The target is a bacterial ribosyldihydronicotinamide dehydrogenase (quinone).

Target sequence: MPAIMKGWFDRVYANGFAYGVGEHNDHHWGDRYGEGTLAGKRAMLVVTTGGWESHYAPRGINGPIDDLLFPIQHGMLFYPGFSVLPPLVLYRVQKPAQERFVGWCAALAQRLDRLAQDQPIAFRRQNGGEYVIPALTLREDLAEGERGFGVHVAR

Starting nanobody binder, numbered sequentially along the chain: QVQLVESGGGMVQPGGSLRLSCAASGFTFSINGMSWVRRAPGKGPEWVSTISEGSGSTSYADSVKGRFTISRDNAKNTLYLQMNSLKPEDTALYYCTALVPNESSRSGVTVLYWGQGTQVTVSS

Computed backbone of the complex, before any changes:
């Protein structure tokens, strides 16, 4: 994550606003991951990269795009309560031809026209019964045999 | 691999008509919206038209409304642009674009794809 963006998050996401909200007990571990101050608001990432799509495929050298975006989408946006919309990723943007730029603008406009109909990423809610409290580990009967960030997205 | 291949361009006199086609492969065509974009010589690029996955929603740039019709044939995985009453200002390289969800992505990452373009020239 760029240092300026991290610095902005650290200053805006203060205790009592973005974290440290809600009760902690045997059935609820704070208003987080689907609850919290930003509940009811929606967020979407628009991501640009100079790399090719294949570089971010499941076996791509840069790592799967989903895993690279997870700390931001889940840890920064879903954590304080945002519903997180599917991201738009623009590959190979280092020195785009003029024609590619217009296509990217059209794609963004098309995506924005559909925002009201978009379904959020199905992140599992912390306090929705899928996690053991207070360990905050996913229940063993969910996503059996799977590991990594993807287990936190319901199928 | 997602591929978009435009065809149907050519030379035509003012007032004439052309029909552009875009053959699509490597993704589920019927559930994705599609667009046409053009770039004229000496001018900036311009969005032309968009059609929804179900063909129930179409939109057009003001410069082409009433003259151009976007359509699709989901059985043939083909996008079309019917261009009528062509003007010299319509001279451009026309591109087909698709906004496609990555089916391997649990977060539903969406990617933009382009074709190579097809040239339309309107002159006397």
């Amino acid at each position: 994550m760029p240092a300026i963006m991290k610095g902005w998050f650290d200053r805006v996401y203060a205790n009592g606003f973005a974290y440290g909200v809600g009760e902690h007990n045997d059935h609820h571990w704070g208003d987080r991951y689907g609850e919290g101050t930003l509940a009811g608001k929606r967020a979407m990432l628009v991501v640009t990269t100079g790399g090719w799509e294949s570089h971010y495929a499941p076996r791509g050298i840069n790592g799967p795009i989903d895993d690279l975006l997870f700390p931001i989408q889940h840890g920064m946006l879903f954590y304080p309560g945002f519903s997180v919309l599917p991201p738009l990723v623009l590959y190979r943007v280092q020195k785009p031809a003029q024609e590619r730029f217009v296509g990217w603008c059209a794609a963004l406009a098309q995506r924005l026209d559909r925002l009201a109909q978009d379904q959020p990423i199905a992140f599992r809610r912390q306090n929705g019964g899928e996690y053991v409290i207070p360990a905050l580990t996913l229940r063993e009967d969910l996503a059996e045999g799977e590991r990594g960030f993807g287990v936190h997205v319901a199928r | 691999q997602v591929q978009l291949v435009e065809s149907g361009g050519g030379m035509v006199q003012p007032g004439g008509s052309l029909r552009l086609s875009c053959a699509a492969s490597g993704f589920t065509f019927s559930i994705n919206g599609m667009s046409w974009v053009r770039r004229a010589p000496g001018k900036g690029p311009e969005w032309v038209s968009t059609i929804s996955e179900g063909s129930g929603s179409t939109s057009y740039a003001d410069s082409v409304k009433g003259r151009f019709t976007i359509s699709r044939d989901n059985a043939k995985n083909t996008l079309y642009l019917q261009m009528n009453s062509l003007k010299p200002e319509d001279t451009a390289l026309y591109y087909c674009t698709a906004l496609v969800p990555n089916e391997s992505s649990r977060s539903g990452v969406t990617v933009l794809y382009w074709g190579q373009g097809t040239q339309v020239t309107v002159s006397s």

All structures and effects described here are computed predictions, and none has been tested by experiment.

Trial 1 applies L99S and Y113E to CDR3 of the starting parent sequence. L99 lies against target Q110 and R111, and Y113 hydrogen-bonds to target E53. For this variant, the predicted strength of binding shrinks greatly. No reliable complex emerges, but serine probably sacrifices packing, and glutamate may repel target E53.

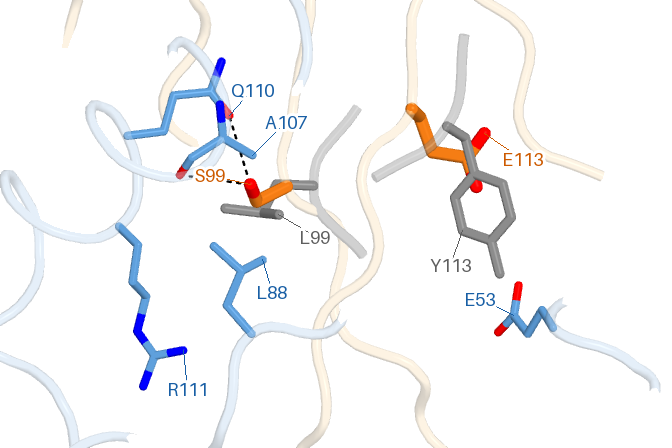
L99S and Y113E near target E53, Q110 and R111, with old side chains gray, new ones orange and target residues blue. Each close-up shows one of several predicted models, with close polar atoms joined by dashes; a bond that most other predictions lack is treated as absent in the text.

Trial 2 combines G108F and V109R in CDR3. G108 grazes target P86 and P87, while V109 rests on target P87 and V89. Under these edits, modelled binding is far worse. The binder cannot be placed with confidence, perhaps because this nonpolar patch tolerates added bulk or charge poorly.

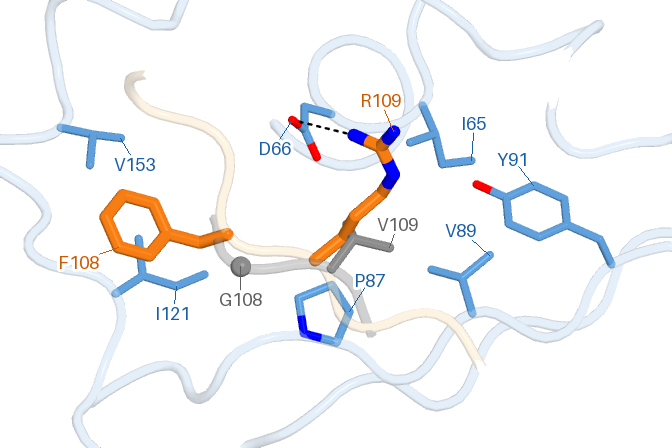
G108F and V109R near target I65, P87 and V89.

Trial 3 makes S107M, replacing a CDR3 serine that hydrogen-bonds to target D66 and touches target I121. The prediction classifies this mutant as strongly affinity-reducing. Its contacts are uncertain, but methionine has no hydroxyl to offer the aspartate, which may explain the loss.

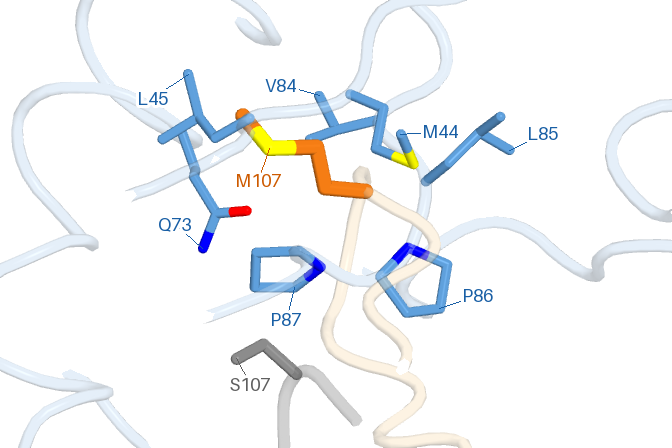
S107M laid onto the earlier design's pose, near target Q73, P86 and P87.

Trial 4 makes R106Y in CDR3. The arginine forms a salt bridge with target E146 and contacts target G150 and V153, while lying close to the like-charged target R155. The variant should bind more tightly than the parent sequence, and R106Y is carried forward. Tyrosine keeps a backbone hydrogen bond to target D66, adds hydrogen bonding to target D67, and extends the packing to target F70 and F149. Aromatic packing, new polar contacts and relief of repulsion plausibly outweigh the lost salt bridge.

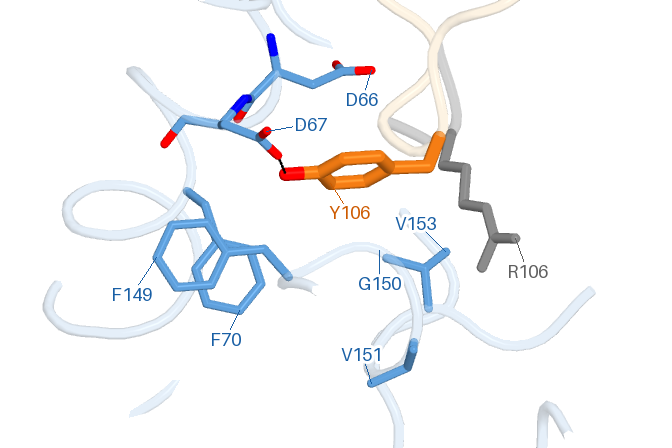
R106Y among target D66, D67, F70 and F149.

Trial 5 combines T50S in CDR2 with P101T and V111T in CDR3. T50 only brushes target Q110, P101 has no lasting target contact, and V111 lies against target Y91. These edits are expected to strengthen the complex greatly, and all enter the parent sequence. T111 keeps the Y91 contact and hydrogen-bonds to the backbone of target V89, while T101 stays off the interface. S50 packs against target Q110, which gains hydrogen bonds with the backbones of binder M34 and I51. A hydroxyl on a valine-sized side chain and a closer fit around Q110 may both help, although no edit is isolated.

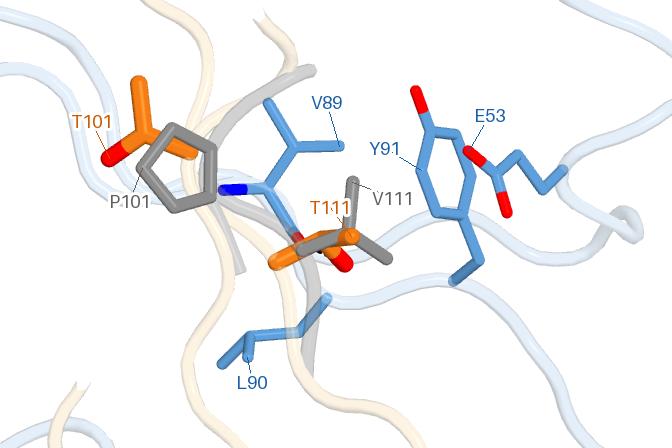
V111T and P101T, shown with target V89, L90 and Y91.

Trial 6 combines I31N, S50T and S107L. I31, in CDR1, is off the interface, S50 meets target Q110, and S107 bonds to target D66. For this variant, predicted binding strength falls sharply. The model gives no dependable arrangement, though loss of the hydroxyl at 107 is a plausible contributor.

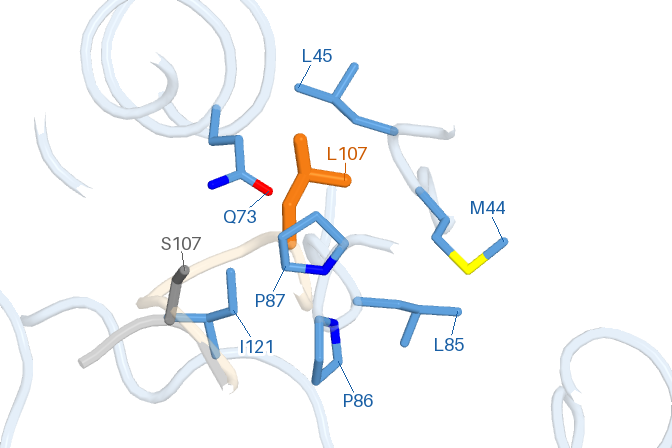
S107L laid onto the earlier design's pose, near target Q73, P87 and I121.

Trial 7 combines L99H, Y106F and S107H. L99 touches target A107, Q110 and R111, while Y106 and S107 hydrogen-bond to target D67 and D66, respectively. Under these edits, computed binding is much poorer. The new contacts cannot be trusted, but removing both hydroxyls probably undermines the hold on the two aspartates.

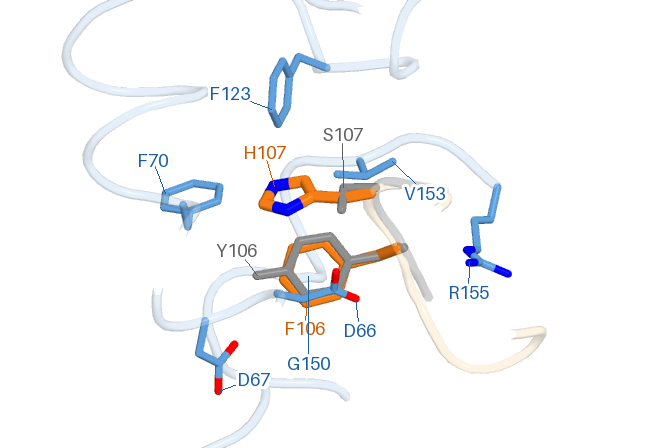
Y106F and S107H near target D66, D67 and F70.

Trial 8 makes S107L alone, at the serine that contacts target D66 and I121. This mutant is classed as causing a large drop in predicted affinity. Leucine packs broadly, reaching target L69, F70, P87 and F123, but both the side-chain and backbone hydrogen bonds to D66 disappear. Extra nonpolar contact apparently cannot replace polar anchoring here.

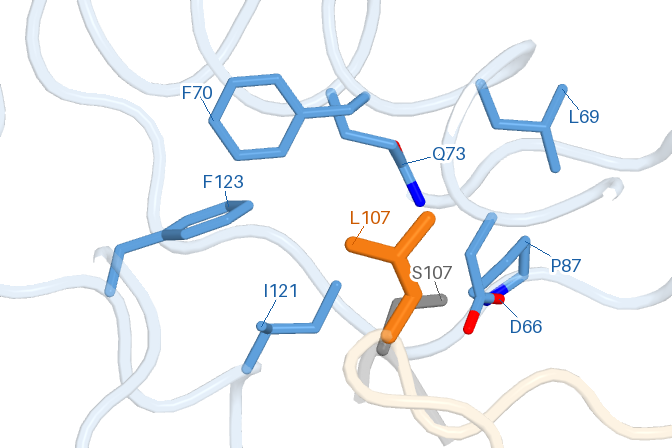
S107L among target D66, L69, F70, I121 and F123.

Trial 9 combines E53H, S105T and S107I. The binder's E53, in CDR2, forms a salt bridge with target R114, and both serines hydrogen-bond to target D66. The variant should bind far less tightly than the parent sequence. No convincing complex is obtained, possibly because the edits remove both the charge facing R114 and a hydroxyl serving D66.

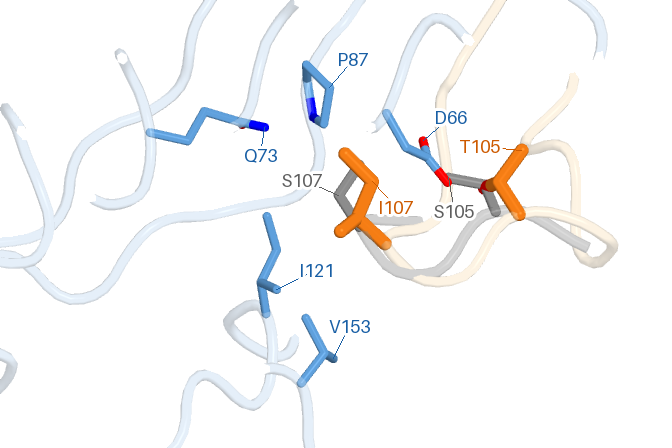
S105T and S107I near target D66, Q73 and I121.

Trial 10 pairs L99T with L112I in CDR3. Both leucines lie along a target helix, L99 against A107, Q110 and R111, and L112 against G103, W104 and A107. The pair is expected to weaken the complex. T99 trades its packing for a hydrogen bond to target Q110, and I112 no longer reaches target W104. Leucine may fit this helical face better than side chains that branch next to the backbone.

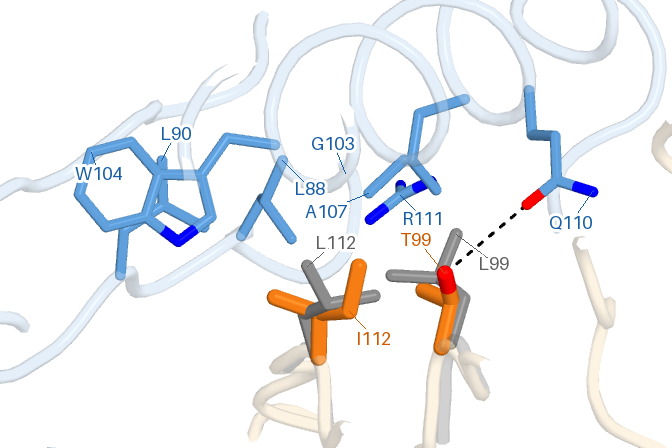
L99T and L112I near target W104, A107, Q110 and R111.

Trial 11 combines G33T, S50Q and V109L. G33, in CDR1, skims target Q110, S50 rests against that same residue, and V109 contacts target I65 and V89. For this variant, modelled binding strength drops steeply. L109 exchanges target I65 for P87. T33 and Q50 both touch target Q110, the latter with a hydrogen bond, yet the backbone bonds from binder M34 and I51 are lost. Larger side chains may keep Q110 away from the binder's backbone.

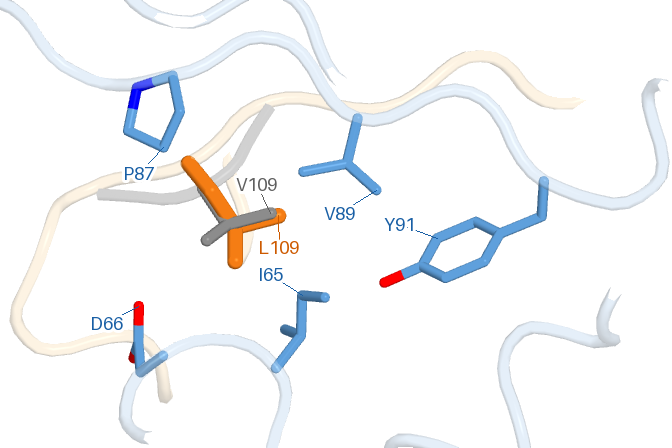
V109L near target I65, P87 and V89.

Trial 12 combines G33A, S50T and T110A. The first two positions flank target Q110, while binder T110 pairs backbone to backbone with target P87 and V89. Under these edits, predicted binding is far worse. Binder A110 preserves that pairing. A33 touches target Q110, T50 hardly does, and the bonds from binder M34 and I51 again vanish, suggesting crowding around the glutamine.

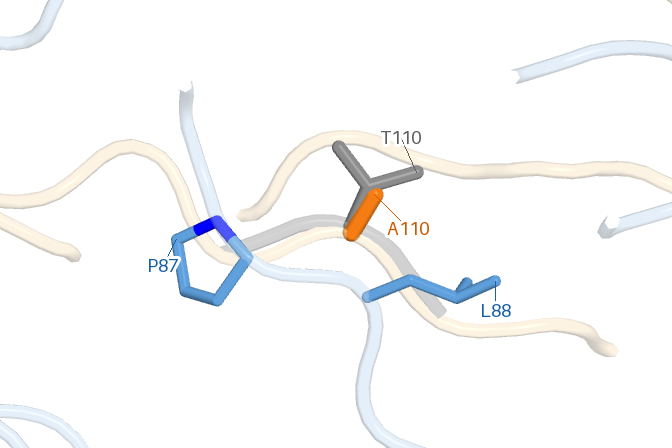
T110A beside target P87 and L88.

Trial 13 pairs S105F with Y113F. S105 hydrogen-bonds to target D66, and Y113 to target E53. The computed classification is strongly affinity-reducing. F105 spreads over target A57, P58 and P64 to D66, and F113 still touches target E53, but both hydrogen bonds are gone, as is the salt bridge from binder E53 to target R114. The acidic target residues seem to prefer hydroxyl partners, though the two edits cannot be separated.

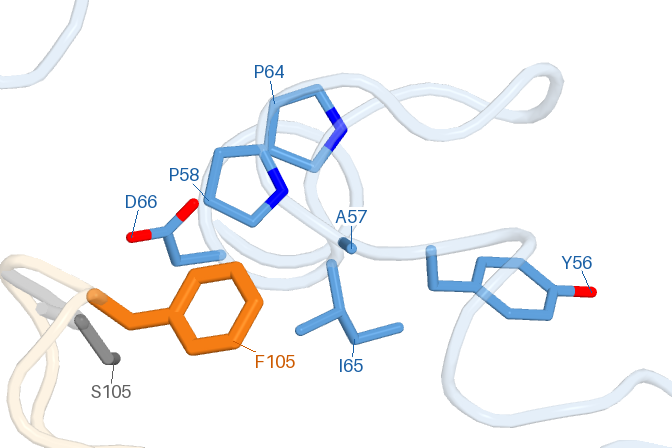
S105F near target A57, P58, P64 and D66.

Trial 14 combines G33L, L99K and Y106L. G33 borders target Q110, L99 contacts target A107, Q110 and R111, and Y106 sits among target D66, D67, F70 and F149. The variant should bind much more weakly than the parent sequence. Its placement is unresolved, but crowding at 33, a positive charge near R111 and loss of the tyrosine could each contribute.

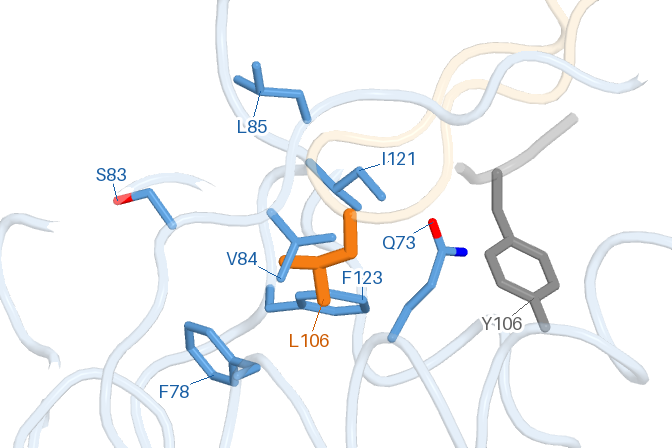
Y106L laid onto the earlier design's pose, near target Q73, F78 and F123.

Trial 15 combines S50T, E103L and S107G. S50 touches target Q110, E103 in CDR3 has no stable target partner, and S107 bonds to target D66. These edits are expected to weaken the complex greatly. L103 remains uninvolved, and G107 releases D66, although binder S104 picks up a bond to it. T50 again coincides with loss of the backbone bonds to target Q110, so the cost may arise at either site.

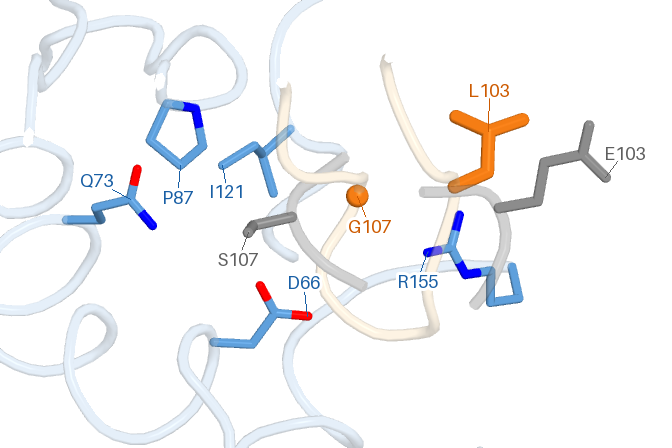
S107G and E103L, shown with target D66, Q73 and I121.

Trial 16 pairs M34T in CDR1 with S107N. M34 bonds through its backbone to target Q110, and S107 contacts target D66 and I121. For this variant, the predicted strength of binding grows, and both edits are kept. T34 retains the backbone bond, and nearby binder N32 gains a hydrogen bond to target R114. N107 keeps the bonding to target D66 and adds hydrogen bonds to its backbone and to target Q73. The compact amide probably extends the serine's polar role, although M34T may share the credit.

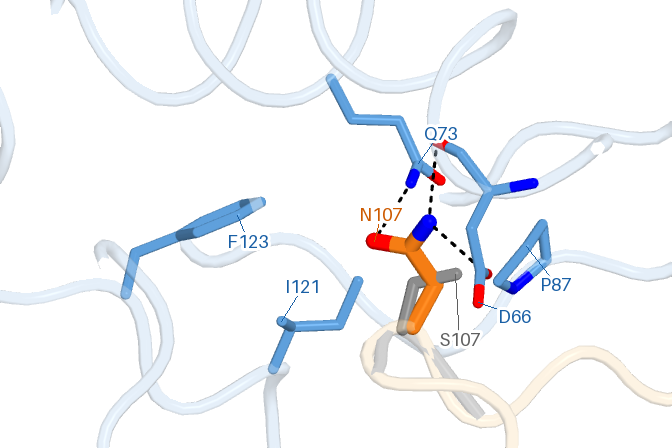
S107N among target D66, Q73, P87 and I121.

The best design overall carries M34T, T50S, P101T, R106Y, S107N and V111T, and is predicted to bind far more strongly than the starting nanobody, with a confidently modelled interface.

Final sequence: QVQLVESGGGMVQPGGSLRLSCAASGFTFSINGTSWVRRAPGKGPEWVSSISEGSGSTSYADSVKGRFTISRDNAKNTLYLQMNSLKPEDTALYYCTALVTNESSYNGVTTLYWGQGTQVTVSS

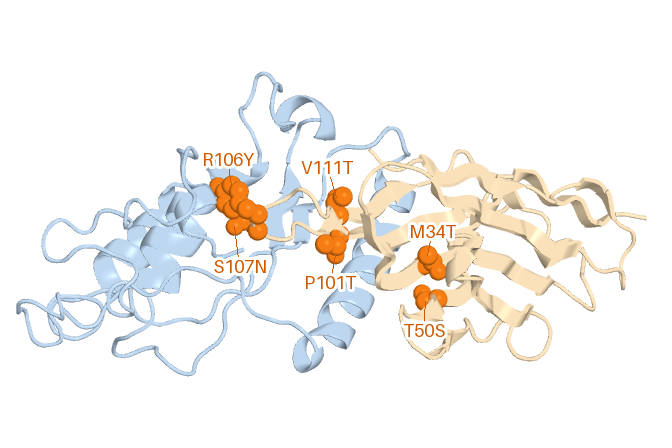
The whole final complex, with the target pale blue, the binder pale orange and side chains that differ from the start as orange spheres.

The predictions favor a binder whose CDR3 hydrogen-bonds to target D66, D67 and Q73, using serine at 105, tyrosine at 106 and a compact polar residue, asparagine or serine, at 107. The evidence is most direct at 106 and 107, where edits are tested alone. Further along the loop they favor valine at 109, backbone pairing at 110, threonine at 111 beside target V89, and tyrosine at 113 facing target E53. Against the target helix bearing Q110, they favor leucines at binder 99 and 112, with glycine at 33 and serine at 50 apparently leaving room for backbone hydrogen bonds. Binder E53 and framework residues R39, P45 and W114 also contact that helix. The predictions disfavor nonpolar or bulky residues at 107 and, judging from combined edits, larger residues at 33 and 50, added bulk or charge at 108 and 109, polar replacements at 99, and nonpolar substitutes for the hydroxyl-bearing residues that face the target's acidic side chains.